# Antibody Fv variants against bacterioferritin-associated ferredoxin

The target is bacterioferritin-associated ferredoxin, a small iron-sulfur protein from Gammaproteobacteria. The modelled site is largely helical, with adjoining loops, and mixes charged side chains with nonpolar surface.

Target sequence: MYVCLCVGVTDGQIREAIYEGCCSYKEVRDTTQVGTQCGKCACLAKQVVRETLTELQVSQQTPAFAVEFTAA

Starting Fv: VH: QVQLVQSGAEVKKPGASVKVSCKAFGYTFTRYVIHWVRQAPGQGLEWVGWIIPFNGKTNYAQKFQGRVTMTRDTSISTAYMELSRLRSDDTAVYYCARDDNISFGLDIWGQGTMVTVSS VL: DIQMTQSPSSVSASVGDRVTIACRASESVGNAVNWYQQRPGKAPQLLIYAASTLYSGVPSRFSGSGSGTDFTLTINSLQPEDFATYYCQQDLTDVDTFGGGTKLEIK

Here is the predicted structure of the unmutated complex.
């Protein structure tokens, strides 16, 4: 699902940036450019980042890394 | 325990520079953005900028562009803010603060560094 | 830059009172508003993030509400330790902006 039509960024791309090492919204924004064009995009992107990082904290102990839950 | 510890108070003359340090304890320094926020005596909070310690990328408030430089040394878990061409209205307490990954709020603050600029 | 306007600038209240502090953004910030408490001579402390979510360890007498441009912080049944200055902050953009603050004084 597109989070930002202005730069063509999906929630999957945001989640993938986090799985690849981004630890913060600012790093995700730097990597994907999401939220740089429009305030509504920024709000949605922040929510996806918050949810993804929260999910990773809860599942940190699981041997099946988040890949199993996000297989596309 | 998680904390940020800042360098001591500074007294400077107009035209000089000041460099304030902010050392992180009890958490992984490179995983969290560090903000700098200042507060003139009797006044409110004013955002100065942020730095991403992992890669050193920064963003500054427009009024400080060209006068502020934020850096870090990841080997000692320390962030720095340098403000140049000081003037009397730069007199303030300067805080560093950690941007929490989940809340996006500034959840841990340093104790503040008083910078006084007087002739 | 998005401006954050707080009102009132100060308020006098008694222990046990209910107090409401307002913050208005110059343009929509969704729910990207945080609230801070600053006691005299101390650094600010995070109270509320995402407009309405209490930060860990914050007493339940604090609550936040609003979205878009109009936000409120409410303190139910004031305690002696609540007399401080309160700030709102938007974190929607790369340029953070704080409100001017509201000083809560004992009556």
């Amino acid at each position: 699902m597109y989070v930002c039509l202005c730069v063509g960024v999906t929630d999957g791309q945001i989640r993938e940036a986090i799985y690849e090492g981004c630890c913060s919204y600012k790093e995700v924004r730097d990597t994907t450019q999401v939220g740089t064009q429009c305030g509504k995009c920024a709000c949605l992107a922040k929510q996806v980042v918050r949810e993804t990082l929260t999910e990773l904290q809860v599942s940190q102990q699981t041997p099946a890394f988040a890949v199993e839950f996000t297989a596309a | 325990q998680v904390q940020l510890v800042q360098s001591g108070a500074e007294v400077k003359k107009p035209g000089a520079s000041v460099k304030v340090s902010c050392k992180a304890f009890g958490y992984t320094f490179t995983r969290y953005v560090i903000h700098w926020v200042r507060q003139a005596p009797g006044q409110g909070l004013e955002w100065v900028g942020w730095i991403i310690p992992f890669n050193g990328k920064t963003n500054y408030a427009q009024k400080f562009q060209g006068r502020v430089t934020m850096t870090r040394d990841t080997s000692i878990s320390t962030a720095y803010m340098e403000l140049s061409r000081l003037r009397s209205d730069d007199t303030a307490v300067y805080y560093c603060a950690r941007d929490d990954n989940i809340s996006f709020g500034l959840d841990i603050w340093g104790q503040g560094t008083m910078v006084t600029v007087s002739s | 830059d998005i401006q954050m306007t707080q009102s009132p600038s100060s308020v006098s209240a008694s222990v046990g009172d209910r107090v409401t502090i307002a913050c208005r953004a110059s343009e929509s910030v969704g729910n990207a508003v945080n609230w801070y408490q600053q006691r005299p001579g101390k650094a600010p402390q995070l109270l509320i993030y995402a407009a309405s979510t209490l930060y860990s360890g914050v007493p339940s007498r604090f609550s936040g509400s609003g979205s878009g441009t109009d936000f409120t912080l409410t303190i139910n049944s004031l305690q002696p330790e609540d007399f401080a200055t309160y700030y709102c902050q938007q974190d929607l953009t790369d340029v953070d902006t704080f409100g001017g603050g509201t000083k809560l004084e004992i009556k």

All structures and outcomes described here are computed, and none comes from an experiment. Binder residues are marked heavy or light, and unmarked residues belong to the target. Numbering is sequential along each chain. Each design is made from, and compared with, the best so far, called the working design.

## CDR-L1 and CDR-L3

Light G30Y, in CDR-L1, is predicted to strengthen binding. The glycine only grazes Cys43, whereas the tyrosine lies against Gly39, Lys40 and Cys43. Covering this helical surface with a broad ring probably outweighs the loss of contact between heavy Ile102 and Gln57. The mutation enters the working design.

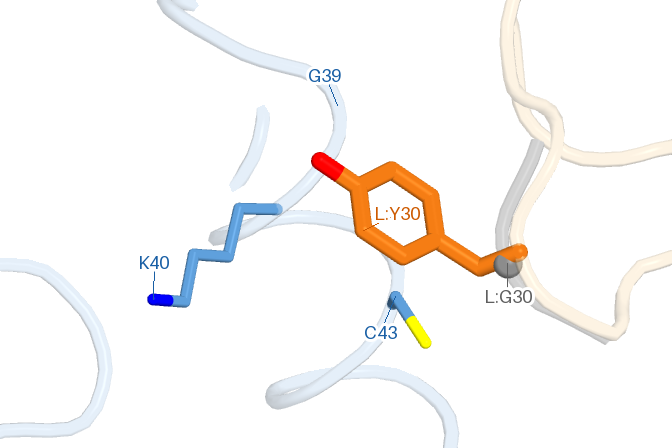
Light G30Y, with the old side chain in gray, the new one in orange, and target Gly39, Lys40 and Cys43 in blue. The close-ups each come from a single predicted structure, whose polar contacts are dashed; the discussion ignores those that don't recur across predictions.

With light D94T, in CDR-L3, predicted binding is reduced. The aspartate rests against Arg29 and forms a salt bridge that neutral threonine cannot make. Loss of the charge is a plausible cause, but the variant cannot be placed reliably on the target, so its contacts are unknown. Aspartate stays.

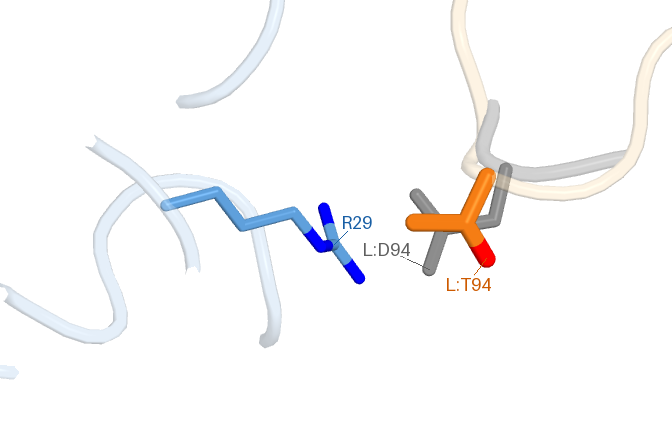
Light D94T, shown with target Arg29.

## CDR-H3 and CDR-H1

Heavy N101Y, in CDR-H3, scores below the working design and is set aside. The asparagine hydrogen-bonds to the Cys23 backbone and touches Ser24. A bulky ring may be unable to replace a compact amide so near the target's main chain, although the modelled complex is too uncertain to confirm this.

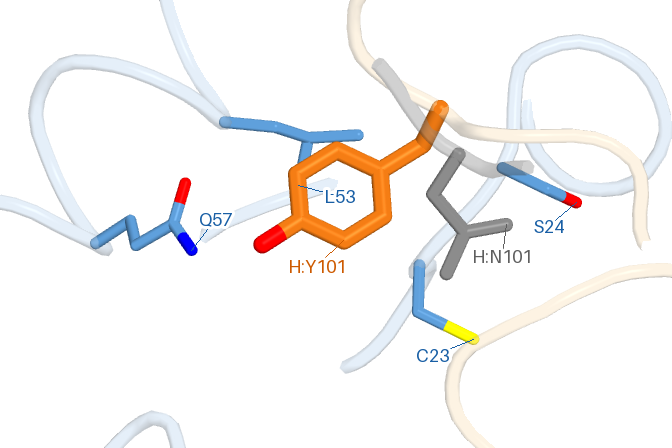
Heavy N101Y with target Cys23, Ser24, Leu53 and Gln57.

Predicted binding is improved by heavy D99E, in the same loop. Both acids form a salt bridge with Lys26, so the contacts alone do not explain the difference. Glutamate's extra methylene may let the carboxylate meet the lysine with better geometry. The mutation is carried forward.

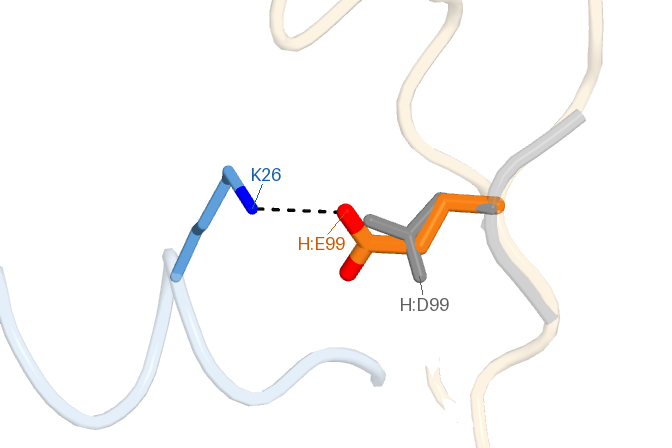
Heavy D99E beside target Lys26.

Heavy F104L, also in CDR-H3, leaves predicted binding essentially unchanged. Phenylalanine sits against Tyr25, Lys46, Val49 and Arg50, while leucine reaches only Tyr25 and Lys46. Lys46 loses its salt bridge with light Asp91 but gains a hydrogen bond to the backbone of light Leu92, which leaves Cys43. Heavy Lys57 also nears the like-charged Arg29. A smaller hydrophobic residue seems tolerable, but phenylalanine is retained.

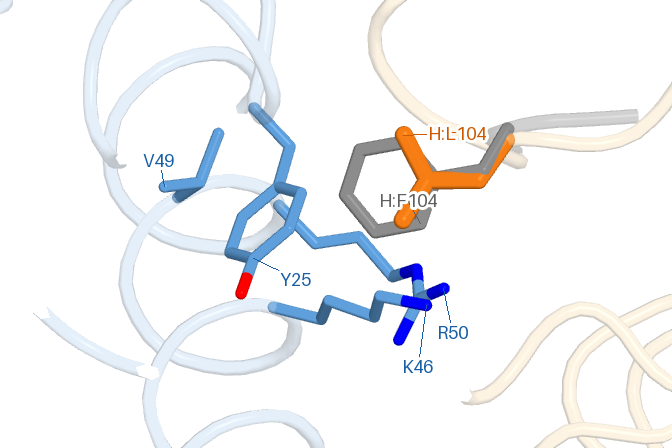
Heavy F104L with target Tyr25, Lys46, Val49 and Arg50.

In CDR-H1, heavy V33Y is predicted to weaken binding. Tyrosine keeps valine's contact with Lys26 and adds hydrogen bonds to Ser24 and the Glu27 backbone. However, packing is lost between heavy Ile52 and Lys26, heavy Lys57 and Asp30, and light Leu92 and Cys43. The larger ring may displace its neighbours at a cost that the new bonds do not repay. Valine remains.

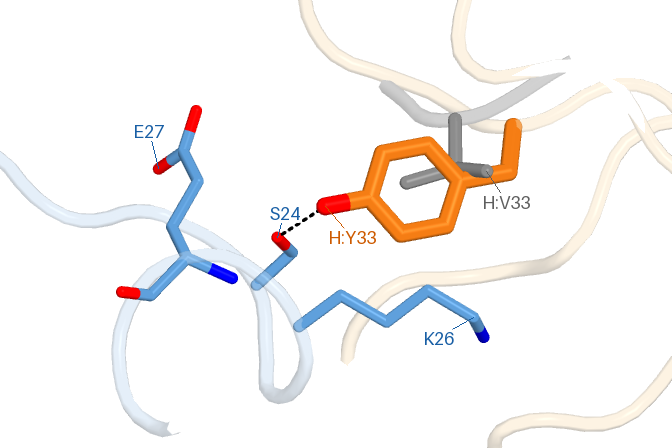
Heavy V33Y with target Ser24, Lys26 and Glu27.

## CDR-L3 beside Gly39 and Cys43

The design with light L92T scores below the working design and is dropped. Leucine spans Gly39 and Cys43, whereas threonine meets only Gly39, and a new contact between light Tyr49 and Arg50 apparently does not compensate. A short side chain that branches close to the backbone may fit this surface poorly.

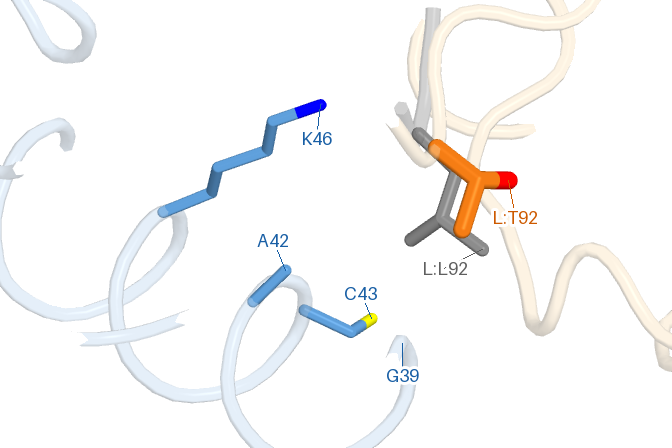
Light L92T with target Gly39, Ala42, Cys43 and Lys46.

Light L92Q scores about level with the working design. Glutamine gives up leucine's packing but hydrogen-bonds to the Gly39 backbone, and its own backbone bonds to Lys46. Elsewhere, heavy Ile52 slips from Lys26 and heavy Lys57 approaches Arg29. The polar bonds seem to offset the lost packing without adding anything further, and leucine is kept.

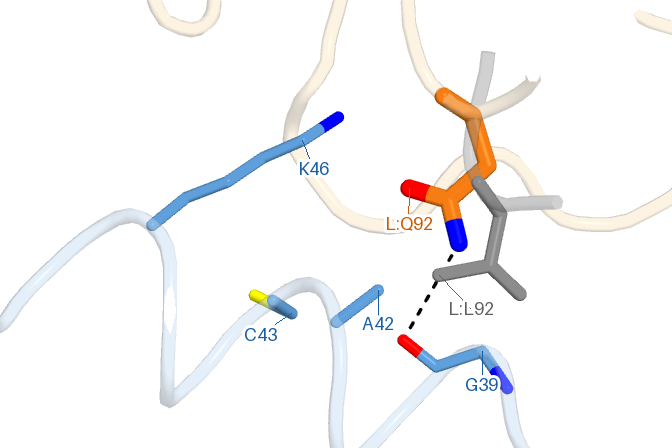
Light L92Q with target Gly39, Ala42, Cys43 and Lys46.

## CDR-H2 and CDR-L1

Heavy F54K, in CDR-H2, scores above the working design and is adopted. Phenylalanine makes only glancing contact with Glu27, while lysine lies along it and forms a salt bridge. Heavy Ile102 also regains Gln57. Pairing the target's acid with a positive charge is the likely benefit, even though heavy Lys57 moves close to the similarly charged Arg29.

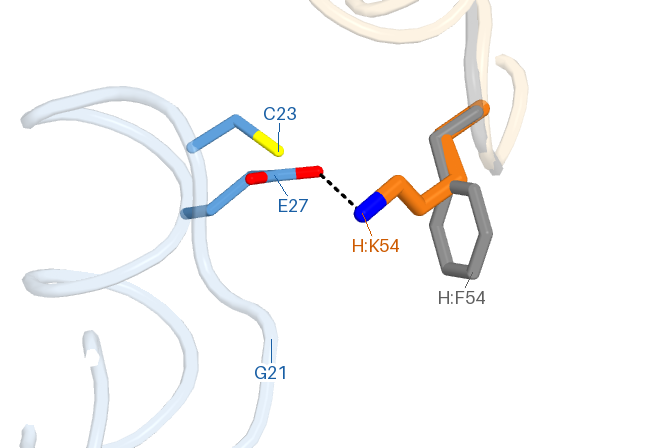
Heavy F54K with target Gly21, Cys23 and Glu27.

Back in CDR-L1, light Y30T reduces predicted binding. Threonine holds on to Cys43 but loses the tyrosine's contacts with Gly39 and Lys40, which suggests that breadth of coverage matters. Meanwhile, heavy Lys54 gains a hydrogen bond to the Gly21 backbone, heavy Ile102 shifts from Gln57 to Thr54, and heavy Lys57 moves away from Arg29. The working design keeps tyrosine.

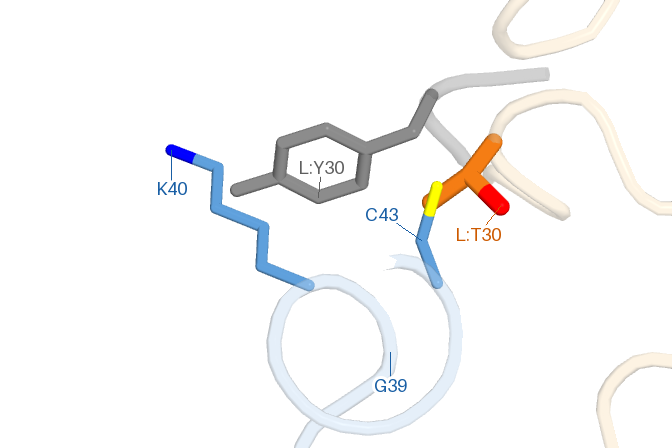
Light Y30T with target Gly39, Lys40 and Cys43.

Light Y30Q is predicted to weaken binding and is not kept. Glutamine contacts Lys40 and Cys43, as tyrosine does, and hydrogen-bonds to the backbone of Gly39 and Lys40. Heavy Lys54 again bonds to Gly21, while light Leu92 loses Gly39 and heavy Ile102 loses Gln57. A flat ring may suit the surface at Gly39 better than a flexible amide, which must shed water to make its bonds.

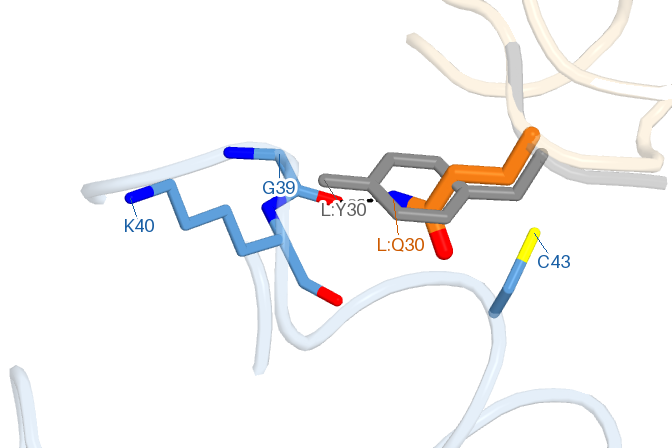
Light Y30Q with target Gly39, Lys40 and Cys43.

Predicted binding is about the same with heavy I52T, in CDR-H2. In the working design the isoleucine only brushes Lys26 and Asp30, and threonine makes no persistent contact. Heavy Ile102 also leaves Gln57. There appears to be little to lose at this position, and isoleucine is left in place.

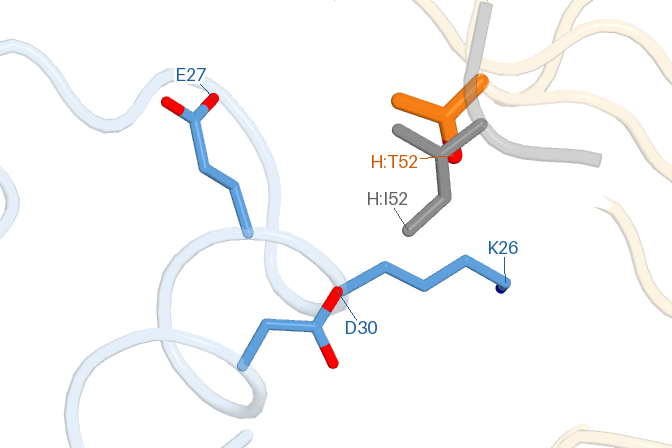
Heavy I52T with target Lys26, Glu27 and Asp30.

## CDR-L3 and the heavy-chain loops

Light T93M, in CDR-L3, improves predicted binding. Threonine has no lasting contact with the target, but methionine reaches Thr36, Cys38 and Gly39, where a loop runs into a helix. Its long, flexible, nonpolar side chain probably fills space that threonine leaves empty. In addition, heavy Trp50 meets Arg29, and the backbones of heavy Ser103 and light Leu92 hydrogen-bond to Arg50 and Lys46, respectively. Arg29 is no longer near heavy Lys57 but loses its salt bridge with light Asp94, and heavy Ile102 leaves Gln57. The mutation joins the working design.

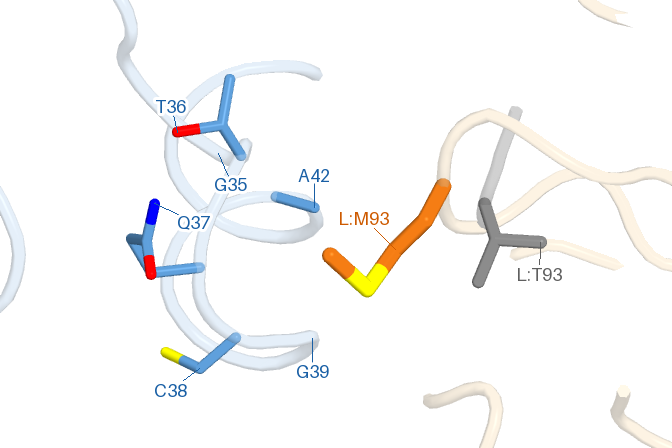
Light T93M with target Gly35, Thr36, Gln37, Cys38, Gly39 and Ala42.

Heavy T30R, in CDR-H1, scores on a par with the working design and is not adopted. Threonine does not engage the target steadily, and arginine only skims Glu27, although the salt bridge between light Asp94 and Arg29 returns. An opposite charge probably offers little unless it can settle against its partner.

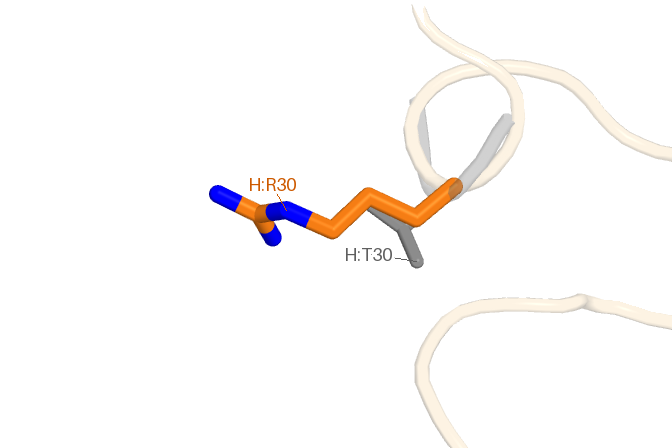
Heavy T30R, with no target residue near enough to be drawn.

With heavy N55A, in CDR-H2, predicted binding is effectively unchanged. Asparagine's marginal contact with Asp30 disappears with alanine, suggesting that the amide contributes little. The working design stays as it is.

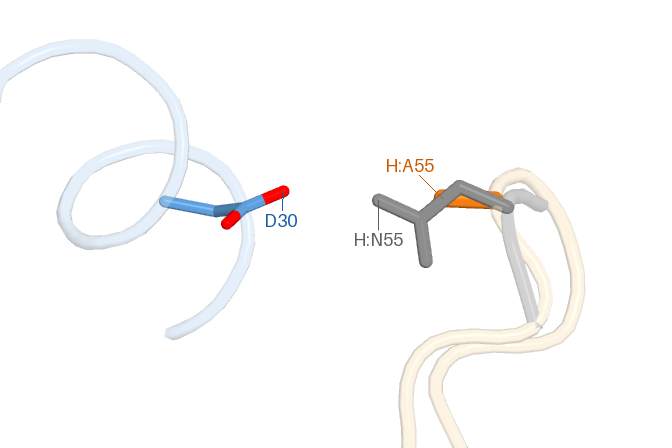
Heavy N55A, shown with target Asp30.

Heavy F104W, in CDR-H3, scores below the working design. Tryptophan contacts Tyr25, Lys46, Val49 and Arg50 just as phenylalanine does, so the contacts offer no explanation. The larger indole may fit the same space less comfortably. Phenylalanine is retained.

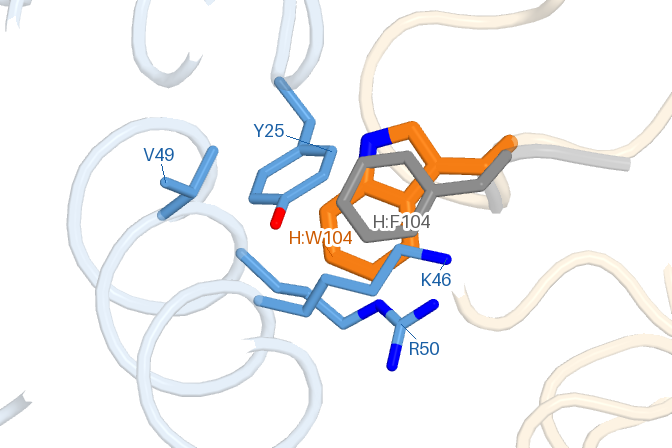
Heavy F104W with target Tyr25, Lys46, Val49 and Arg50.

## The interface as a whole

The best design combines heavy F54K/D99E with light G30Y/T93M. It scores far above the starting Fv, and its interface is predicted with confidence.

Final Fv: VH: QVQLVQSGAEVKKPGASVKVSCKAFGYTFTRYVIHWVRQAPGQGLEWVGWIIPKNGKTNYAQKFQGRVTMTRDTSISTAYMELSRLRSDDTAVYYCAREDNISFGLDIWGQGTMVTVSS VL: DIQMTQSPSSVSASVGDRVTIACRASESVYNAVNWYQQRPGKAPQLLIYAASTLYSGVPSRFSGSGSGTDFTLTINSLQPEDFATYYCQQDLMDVDTFGGGTKLEIK

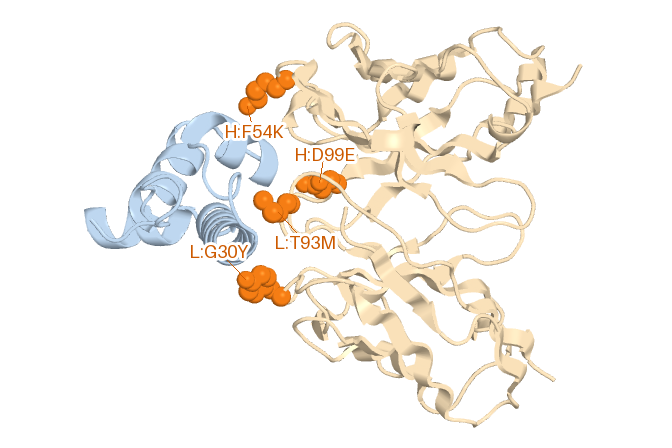
The final complex, with the target in pale blue, the binder in pale orange, and side chains that differ from the start as orange spheres.

The predictions favor a binder that pairs the target's charges directly and covers the surface around Gly39. Heavy Glu99 meets Lys26, heavy Lys54 meets Glu27, heavy Lys57 meets Asp30, and light Asp91 meets Lys46, though only the first two pairings are probed by mutation. Coverage comes from an aromatic ring at light 30, a long nonpolar side chain at light 93, and leucine or glutamine at light 92. In CDR-H3, the predictions favor asparagine at heavy 101 against the Cys23 backbone, and phenylalanine or leucine at heavy 104 against Tyr25 and Lys46.

They disfavor added bulk at heavy 33, 101 and 104, threonine or glutamine at light 30, and threonine at light 92. Threonine also fares worse than aspartate at light 94, although the aspartate's salt bridge is absent from the final model. The mutations tried at heavy 30, 52 and 55, where contact is marginal, make little predicted difference.